# Designing a minibinder for a Chloroflexota YCII-related protein

The target was the YCII-related domain-containing protein from a Chloroflexota bacterium.

Target sequence: MTTASDPVEAETNQYIYHFAPVRDGFDPESMTPQEVAAAEHHYAYLKAATERGQVLLAGRSLDGDGPALVIIEAESADAARGFMENDPFVAEGVMRASLHPFRAALVRAAD

Starting binder sequence: SLSLEEAKRALAEALAEYDADPEKDPELETRVKRLLYAVIEGNPEAGRRYAEAVARGDVEEMMRVRDEALEEVDPEFARREREARRR

Folding the sequences together gives this model.
């Protein structure tokens, strides 16, 4: 049995990324026009990806302190990074994002 | 907000600054991104193409709109960036 350096490379096609605002004064209740446009594009981007099954879950915390995150399927870490970098929040310079390999260890059954 | 020509000039300046920065400061990269998008939105046809590509998840078209705007503003920078990516 070899010690795996990172089992995620052998066993996952899932990735998670989460956001942090670029602007220190970012406030979802008082966005600049460019931030509003990026947010609208971001929602459309994720909606289309959810409809085709690439986004497994996208959500945000409602209390202002917790994370906003996106869970995707991708063929590789490079493909996942491409998806994240083309997310309009990232591509339009409103958010920075961090990407991580992910495993949905438990998911409730679909009816 | 900036006129299209003002956005193009600001982007050209930011690109020159970014190209000259050996550290590729993330704040400067962010500024380039925001100015590039301002140029896209300042051109109604480009803005429409981008928004439609986003809505249908057409990443290649999204990238083409951004690349065309970059090349319009600073074709030499765009050429150097493509060459650097291929090395």

Every structure and effect described here came from a computational prediction of the complex, and none was measured.

## Helices 2 and 3 near the target's H41 and E92

The first mutant changed Y to L at position 50, in the binder's helix 3. Y50 had packed against the target's H41 and E92 and made a hydrogen bond to E92. The calculation strongly disfavored the substitution. L50 only grazed E92, probably because leucine lacks both tyrosine's reach and its hydroxyl. The starting design remained the running best.

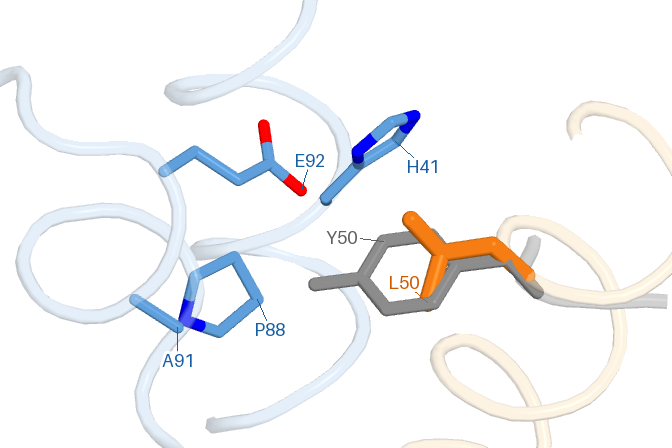
Y to L at binder position 50, with the old side chain in gray, the new one in orange and target H41, P88, A91 and E92 in blue. Only one of the repeated predictions is pictured each time, with dashes for its possible hydrogen bonds; the text goes by what most predictions agree on, which may be fewer bonds.

In helix 2, the next mutant changed K to E at position 33. K33 had donated a hydrogen bond to the backbone of the target's V90 and lain against A91 and G93. This was predicted to diminish binding sharply, and the model could not place the binder with confidence. A carboxylate cannot donate that bond and would likely be repelled by backbone carbonyl oxygens.

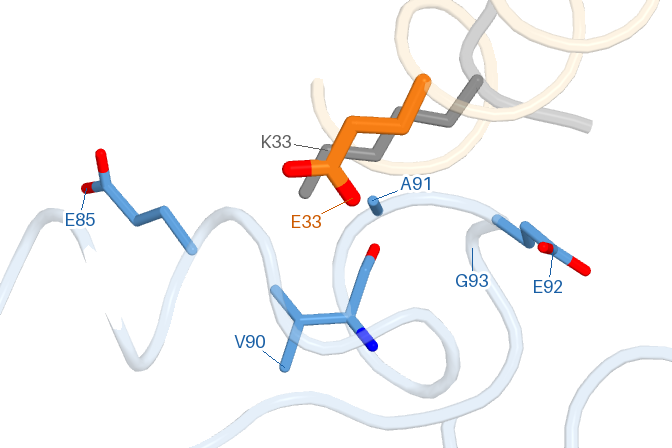
K to E at binder position 33, near target V90, A91 and G93.

Another mutant paired E to D at position 27 with K to R at position 33. E27, also in helix 2, had only brushed the target's R96, while K33 held the V90 backbone. By the model, the pair was less likely to bind. D27 gained a salt bridge to R96, but R33 packed on the target's V90 and A91 without the hydrogen bond, and the binder's R34 lost its bond to the target's G93 backbone. Those losses may have outweighed the gain.

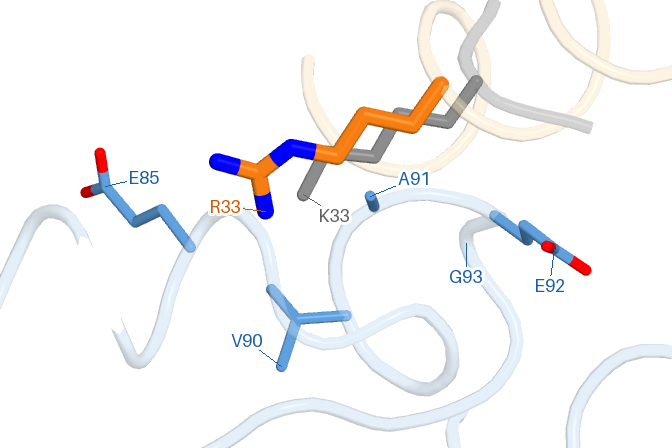
K to R at binder position 33, near target V90, A91 and G93.

Next came Y to Q at position 37, where the helix 2 tyrosine had rested on the target's H41 and E92. The calculation favored this mutant, and it became the running best. Q37 kept only the packing against E92. The contacts did not explain the gain, although a slimmer polar side chain may have fitted more comfortably beside the glutamate.

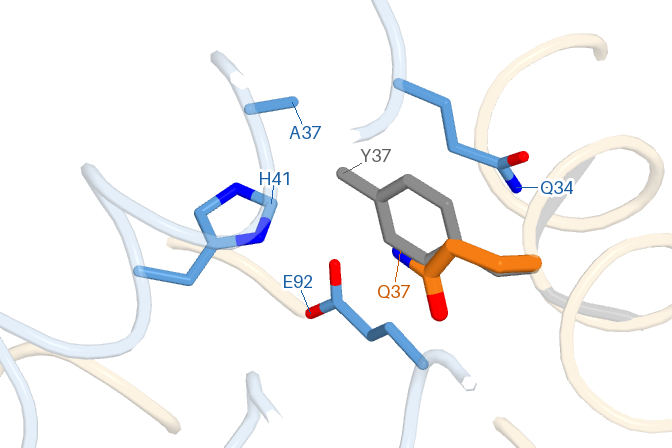
Y to Q at binder position 37, near target H41 and E92.

In helix 3, V to S at position 54 replaced a valine nestled among the target's H41, A44, Y45 and P88. The substitution was predicted to diminish binding. S54 traded that packing for a hydrogen bond to the H41 backbone, and the binder's V59 picked up contact with the target's Y45. A small polar group was probably a poor filler for this largely nonpolar hollow.

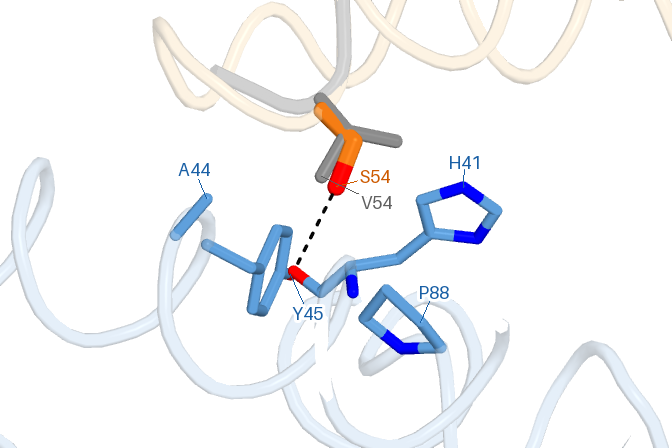
V to S at binder position 54, among target H41, A44, Y45 and P88.

## Helix 2 near the target's Q34 and G93

One mutant combined R to G at position 34 with A to H at position 38. The binder's R34 had packed on the target's Q34 and G93, hydrogen bonding to Q34 through both side chain and backbone, and to the backbone of G93. The binder's A38 had just reached Q34. The calculation disfavored the pair. G34 retained only the backbone bond to Q34, and H38 found no lasting partner. Lost arginine contacts and glycine's weak helix propensity were plausible causes, though neither substitution was tested alone.

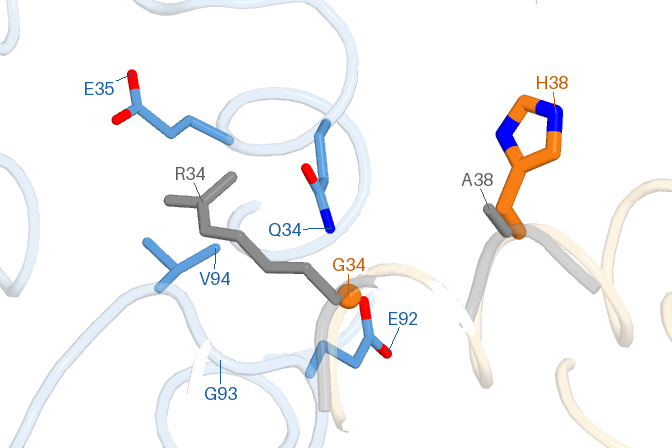
R to G at binder position 34 and A to H at position 38, near target Q34, E35 and G93.

K to V at position 33 was then tried with R to W at position 34, replacing the neighbors that bonded to the target's V90, G93 and Q34. By the model, this mutant was far less likely to bind, and it had no reliable docked arrangement. A short branched side chain and a bulky ring were probably ill suited to a surface that had accommodated long, flexible hydrogen bond donors.

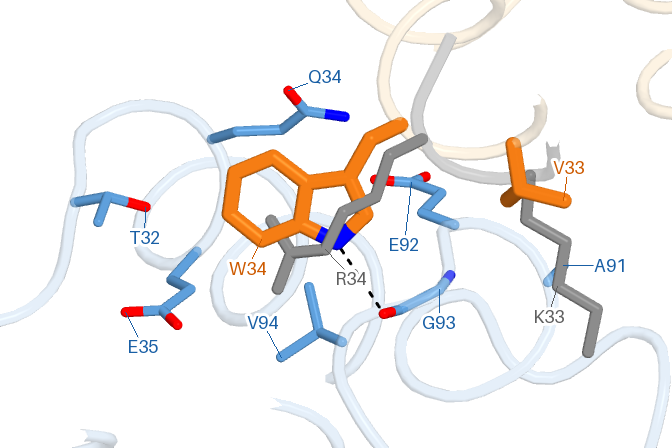
K to V at binder position 33 and R to W at position 34, near target Q34, A91 and G93.

The same two residues, with the same starting contacts, were also changed K to M at position 33 and R to Q at position 34. This combination was predicted to diminish binding. M33 packed only on the target's G93. The binder's new glutamine preserved most of what arginine had done, apart from one hydrogen bond to the target's Q34. Methionine's inability to bond to the target's V90 may have mattered, but the two effects could not be separated.

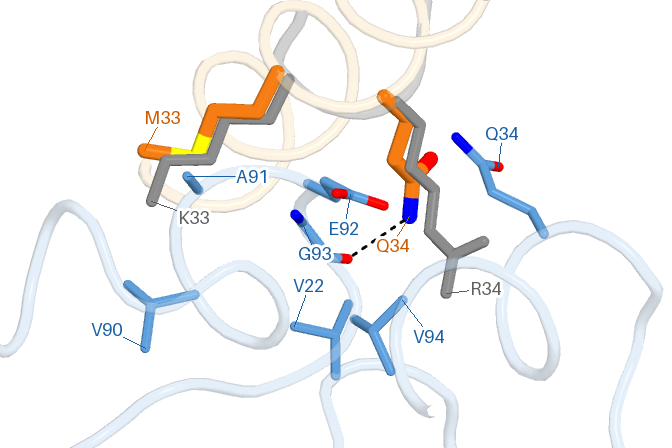
K to M at binder position 33 and R to Q at position 34, near target Q34, V90 and G93.

## Across the face of helices 2, 3 and 4

R to M at position 56 altered a helix 3 residue that had skimmed the target's A48 and R52. The mutant was disfavored by the calculation. M56 kept only faint contact with A48, while the binder's V54 lost its packing on the target's P88. The cost may therefore have been indirect, through a shift in how helix 3 sat.

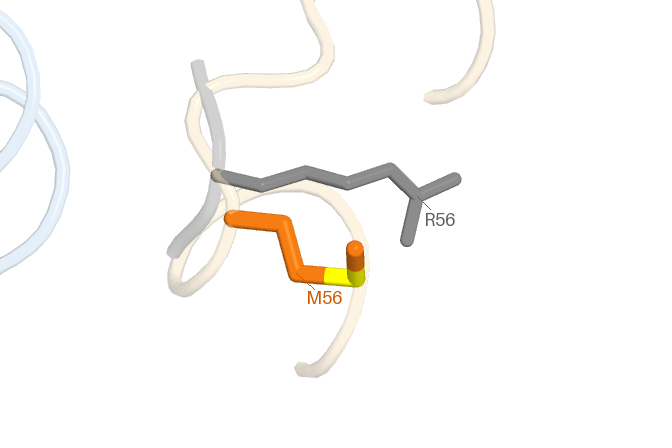
R to M at binder position 56, with no target residue close enough to be drawn.

The following mutant joined Q to K at position 37 with V to M at position 54. Q37 had leaned on the target's E92, and V54 had filled the hollow beside H41 and Y45. Predicted binding diminished greatly, leaving no trustworthy placement. Methionine may have been too long for the hollow, though the lysine could also have been responsible.

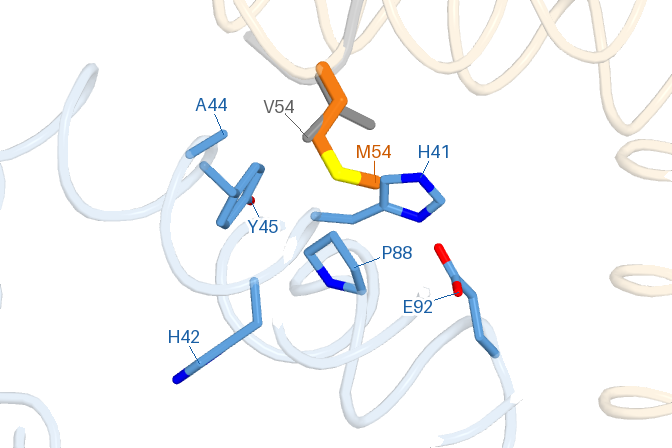
V to M at binder position 54, laid onto the earlier design's pose among target H41, A44, Y45 and P88.

A to F at position 38 put a large ring where alanine had lightly touched the target's Q34. The calculation neither favored nor disfavored it, and the running best kept alanine. F38 made the same marginal contact, suggesting that this position lay at the rim, where added bulk found little to pack against.

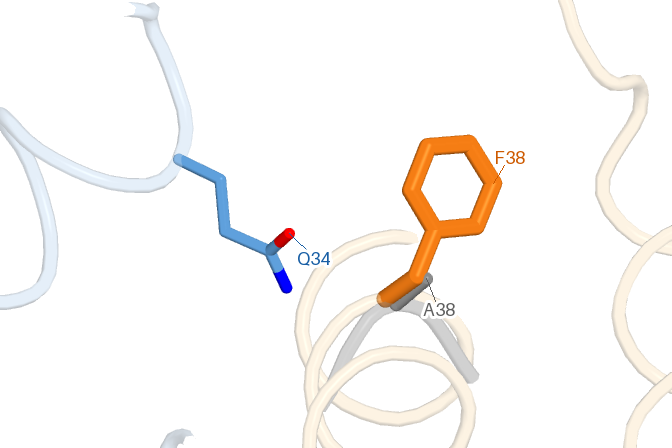
A to F at binder position 38, beside target Q34.

K to R at position 33 returned, now with A to L at position 51. K33 had bonded to the target's V90, and A51, in helix 3, had scarcely met the target's H41. The pair was much less likely to bind, by the model, which settled on no convincing complex. R33 had already appeared in a disfavored mutant, and leucine may have added crowding near H41, but their shares were unknown.

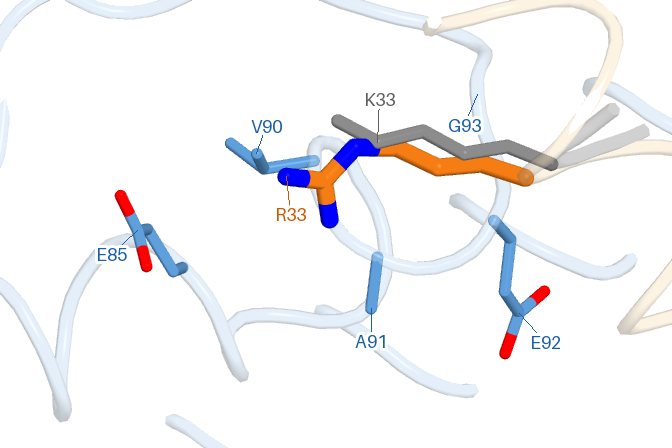
K to R at binder position 33, near target V90, A91, E92 and G93.

Another mutant carried E to P at position 41 and R to E at position 66. The binder's E41, in helix 2, had grazed the target's H41, while R66, in helix 4, had made a hydrogen bond to the target's N86. The calculation heavily disfavored the combination, and the binder's position became uncertain. Proline could have distorted the helix, and the charge reversal could have broken the bond to N86.

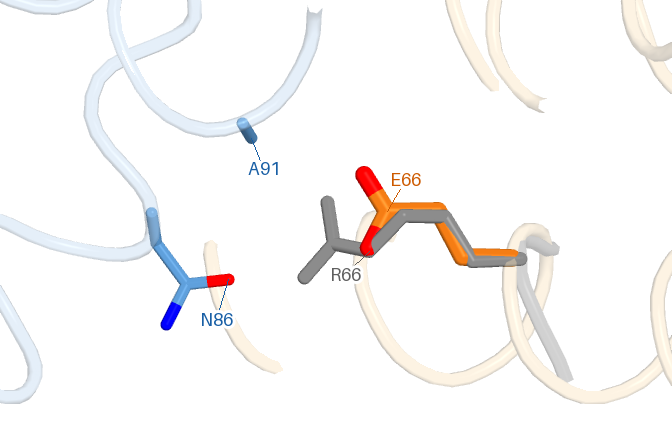
R to E at binder position 66, laid onto the earlier design's pose near target N86 and A91.

E to D at position 27 was next combined with V to I at position 59. In the running best, E27 had no consistent target contact, and V59, in helix 4, packed on the target's N86. These substitutions were predicted to boost binding, and both entered the new running best. D27 brushed the target's R96, while I59 reached the target's Y45 as well as N86. Isoleucine's extra carbon offered a plausible explanation, but no mutant isolated it.

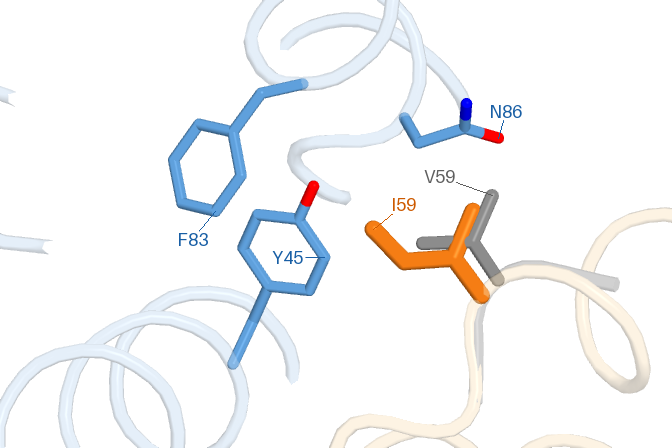
V to I at binder position 59, near target Y45, F83 and N86.

Q to L at position 37 came with E to Q at position 41. The old residues had packed on the target's E92 and grazed its H41, respectively. By the model, the mutant was far less likely to bind. Both new residues kept those contacts, but the binder's R34 lost its backbone bond to the target's Q34 and a salt bridge it had by then formed with E35. The binder's V54 also left the target's A44. The substitutions may have shifted the whole binder, since the local contacts did not explain the drop.

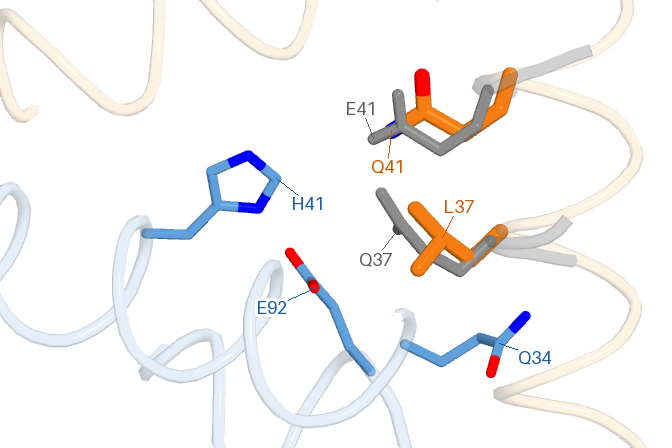
Q to L at binder position 37 and E to Q at position 41, near target Q34, H41 and E92.

A further mutant made Q to N at position 37 and V to S at position 54, shortening the residue on the target's E92 and replacing the valine in the hollow. It was predicted to diminish binding severely, with no dependable bound structure. S54 alone had been disfavored in an earlier background, and the shorter asparagine may have compounded that by falling short of E92.

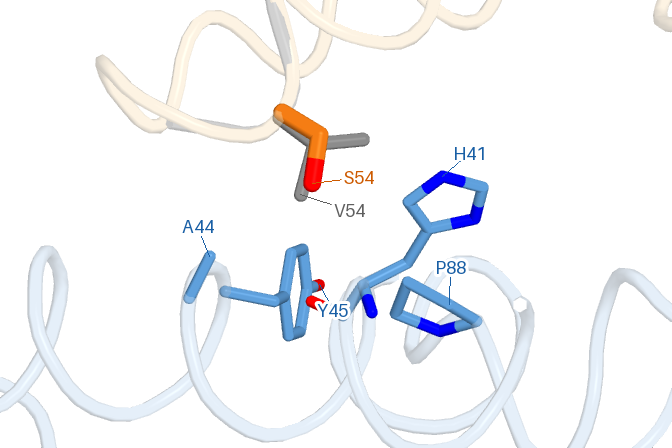
V to S at binder position 54, laid onto the earlier design's pose among target H41, A44, Y45 and P88.

## Helix 5

R to A at position 86 removed a binder side chain that had no persistent target contact. Predicted binding was essentially unchanged, and the substitution was not kept. A86 likewise made no steady contact, as expected for a position outside the interface.

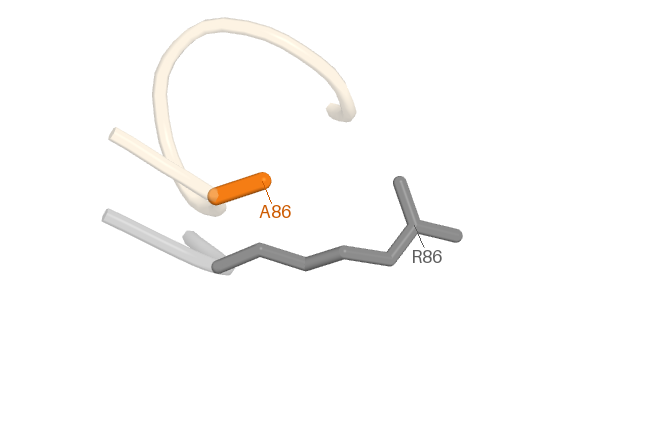
R to A at binder position 86, with no target residue close enough to be drawn.

## The interface as a whole

The best design carried E to D at position 27, Y to Q at position 37 and V to I at position 59. The calculation favored it over the start by a wide margin and modelled its interface with confidence.

Final binder sequence: SLSLEEAKRALAEALAEYDADPEKDPDLETRVKRLLQAVIEGNPEAGRRYAEAVARGDIEEMMRVRDEALEEVDPEFARREREARRR

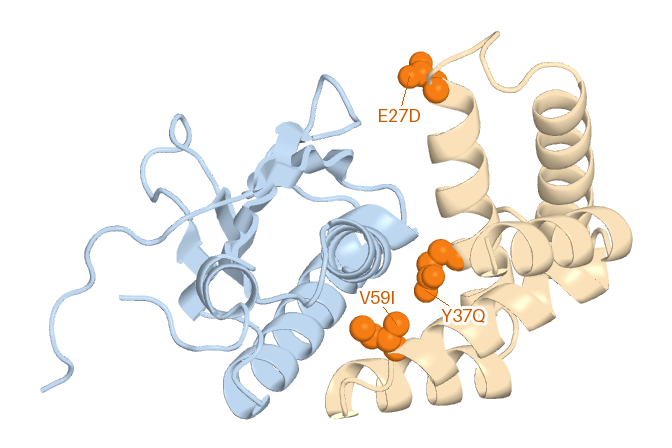
The final complex, with the target in pale blue, the binder in pale orange and the side chains that differ from the start as orange spheres.

On helix 2, the predictions favored long hydrogen bond donors: K33 for the target's V90 backbone, and R34 for its Q34, E35 and G93. They preferred glutamine to tyrosine at position 37, against the target's E92. On helix 3, they favored Y50, which could both pack and bond to E92, and the compact, nonpolar V54 among the target's H41, A44, Y45 and P88.

On helix 4, the favored design had nonpolar I59 and M62 against the target's Y45, with I59, M63 and the hydrogen bond donor R66 at its N86. Support for I59 came only in combination with D27, and binder M62, M63 and T30, which rested on the target's V22 and G93, were never varied.

The predictions argued against an acid at binder position 33, leucine at 50, serine at 54 and methionine at 56. Less directly, they warned against replacing R34 or Q37, adding bulk at 51 or 54, and pairing proline at 41 with an acid at 66. Phenylalanine at 38 and alanine at 86 made little predicted difference.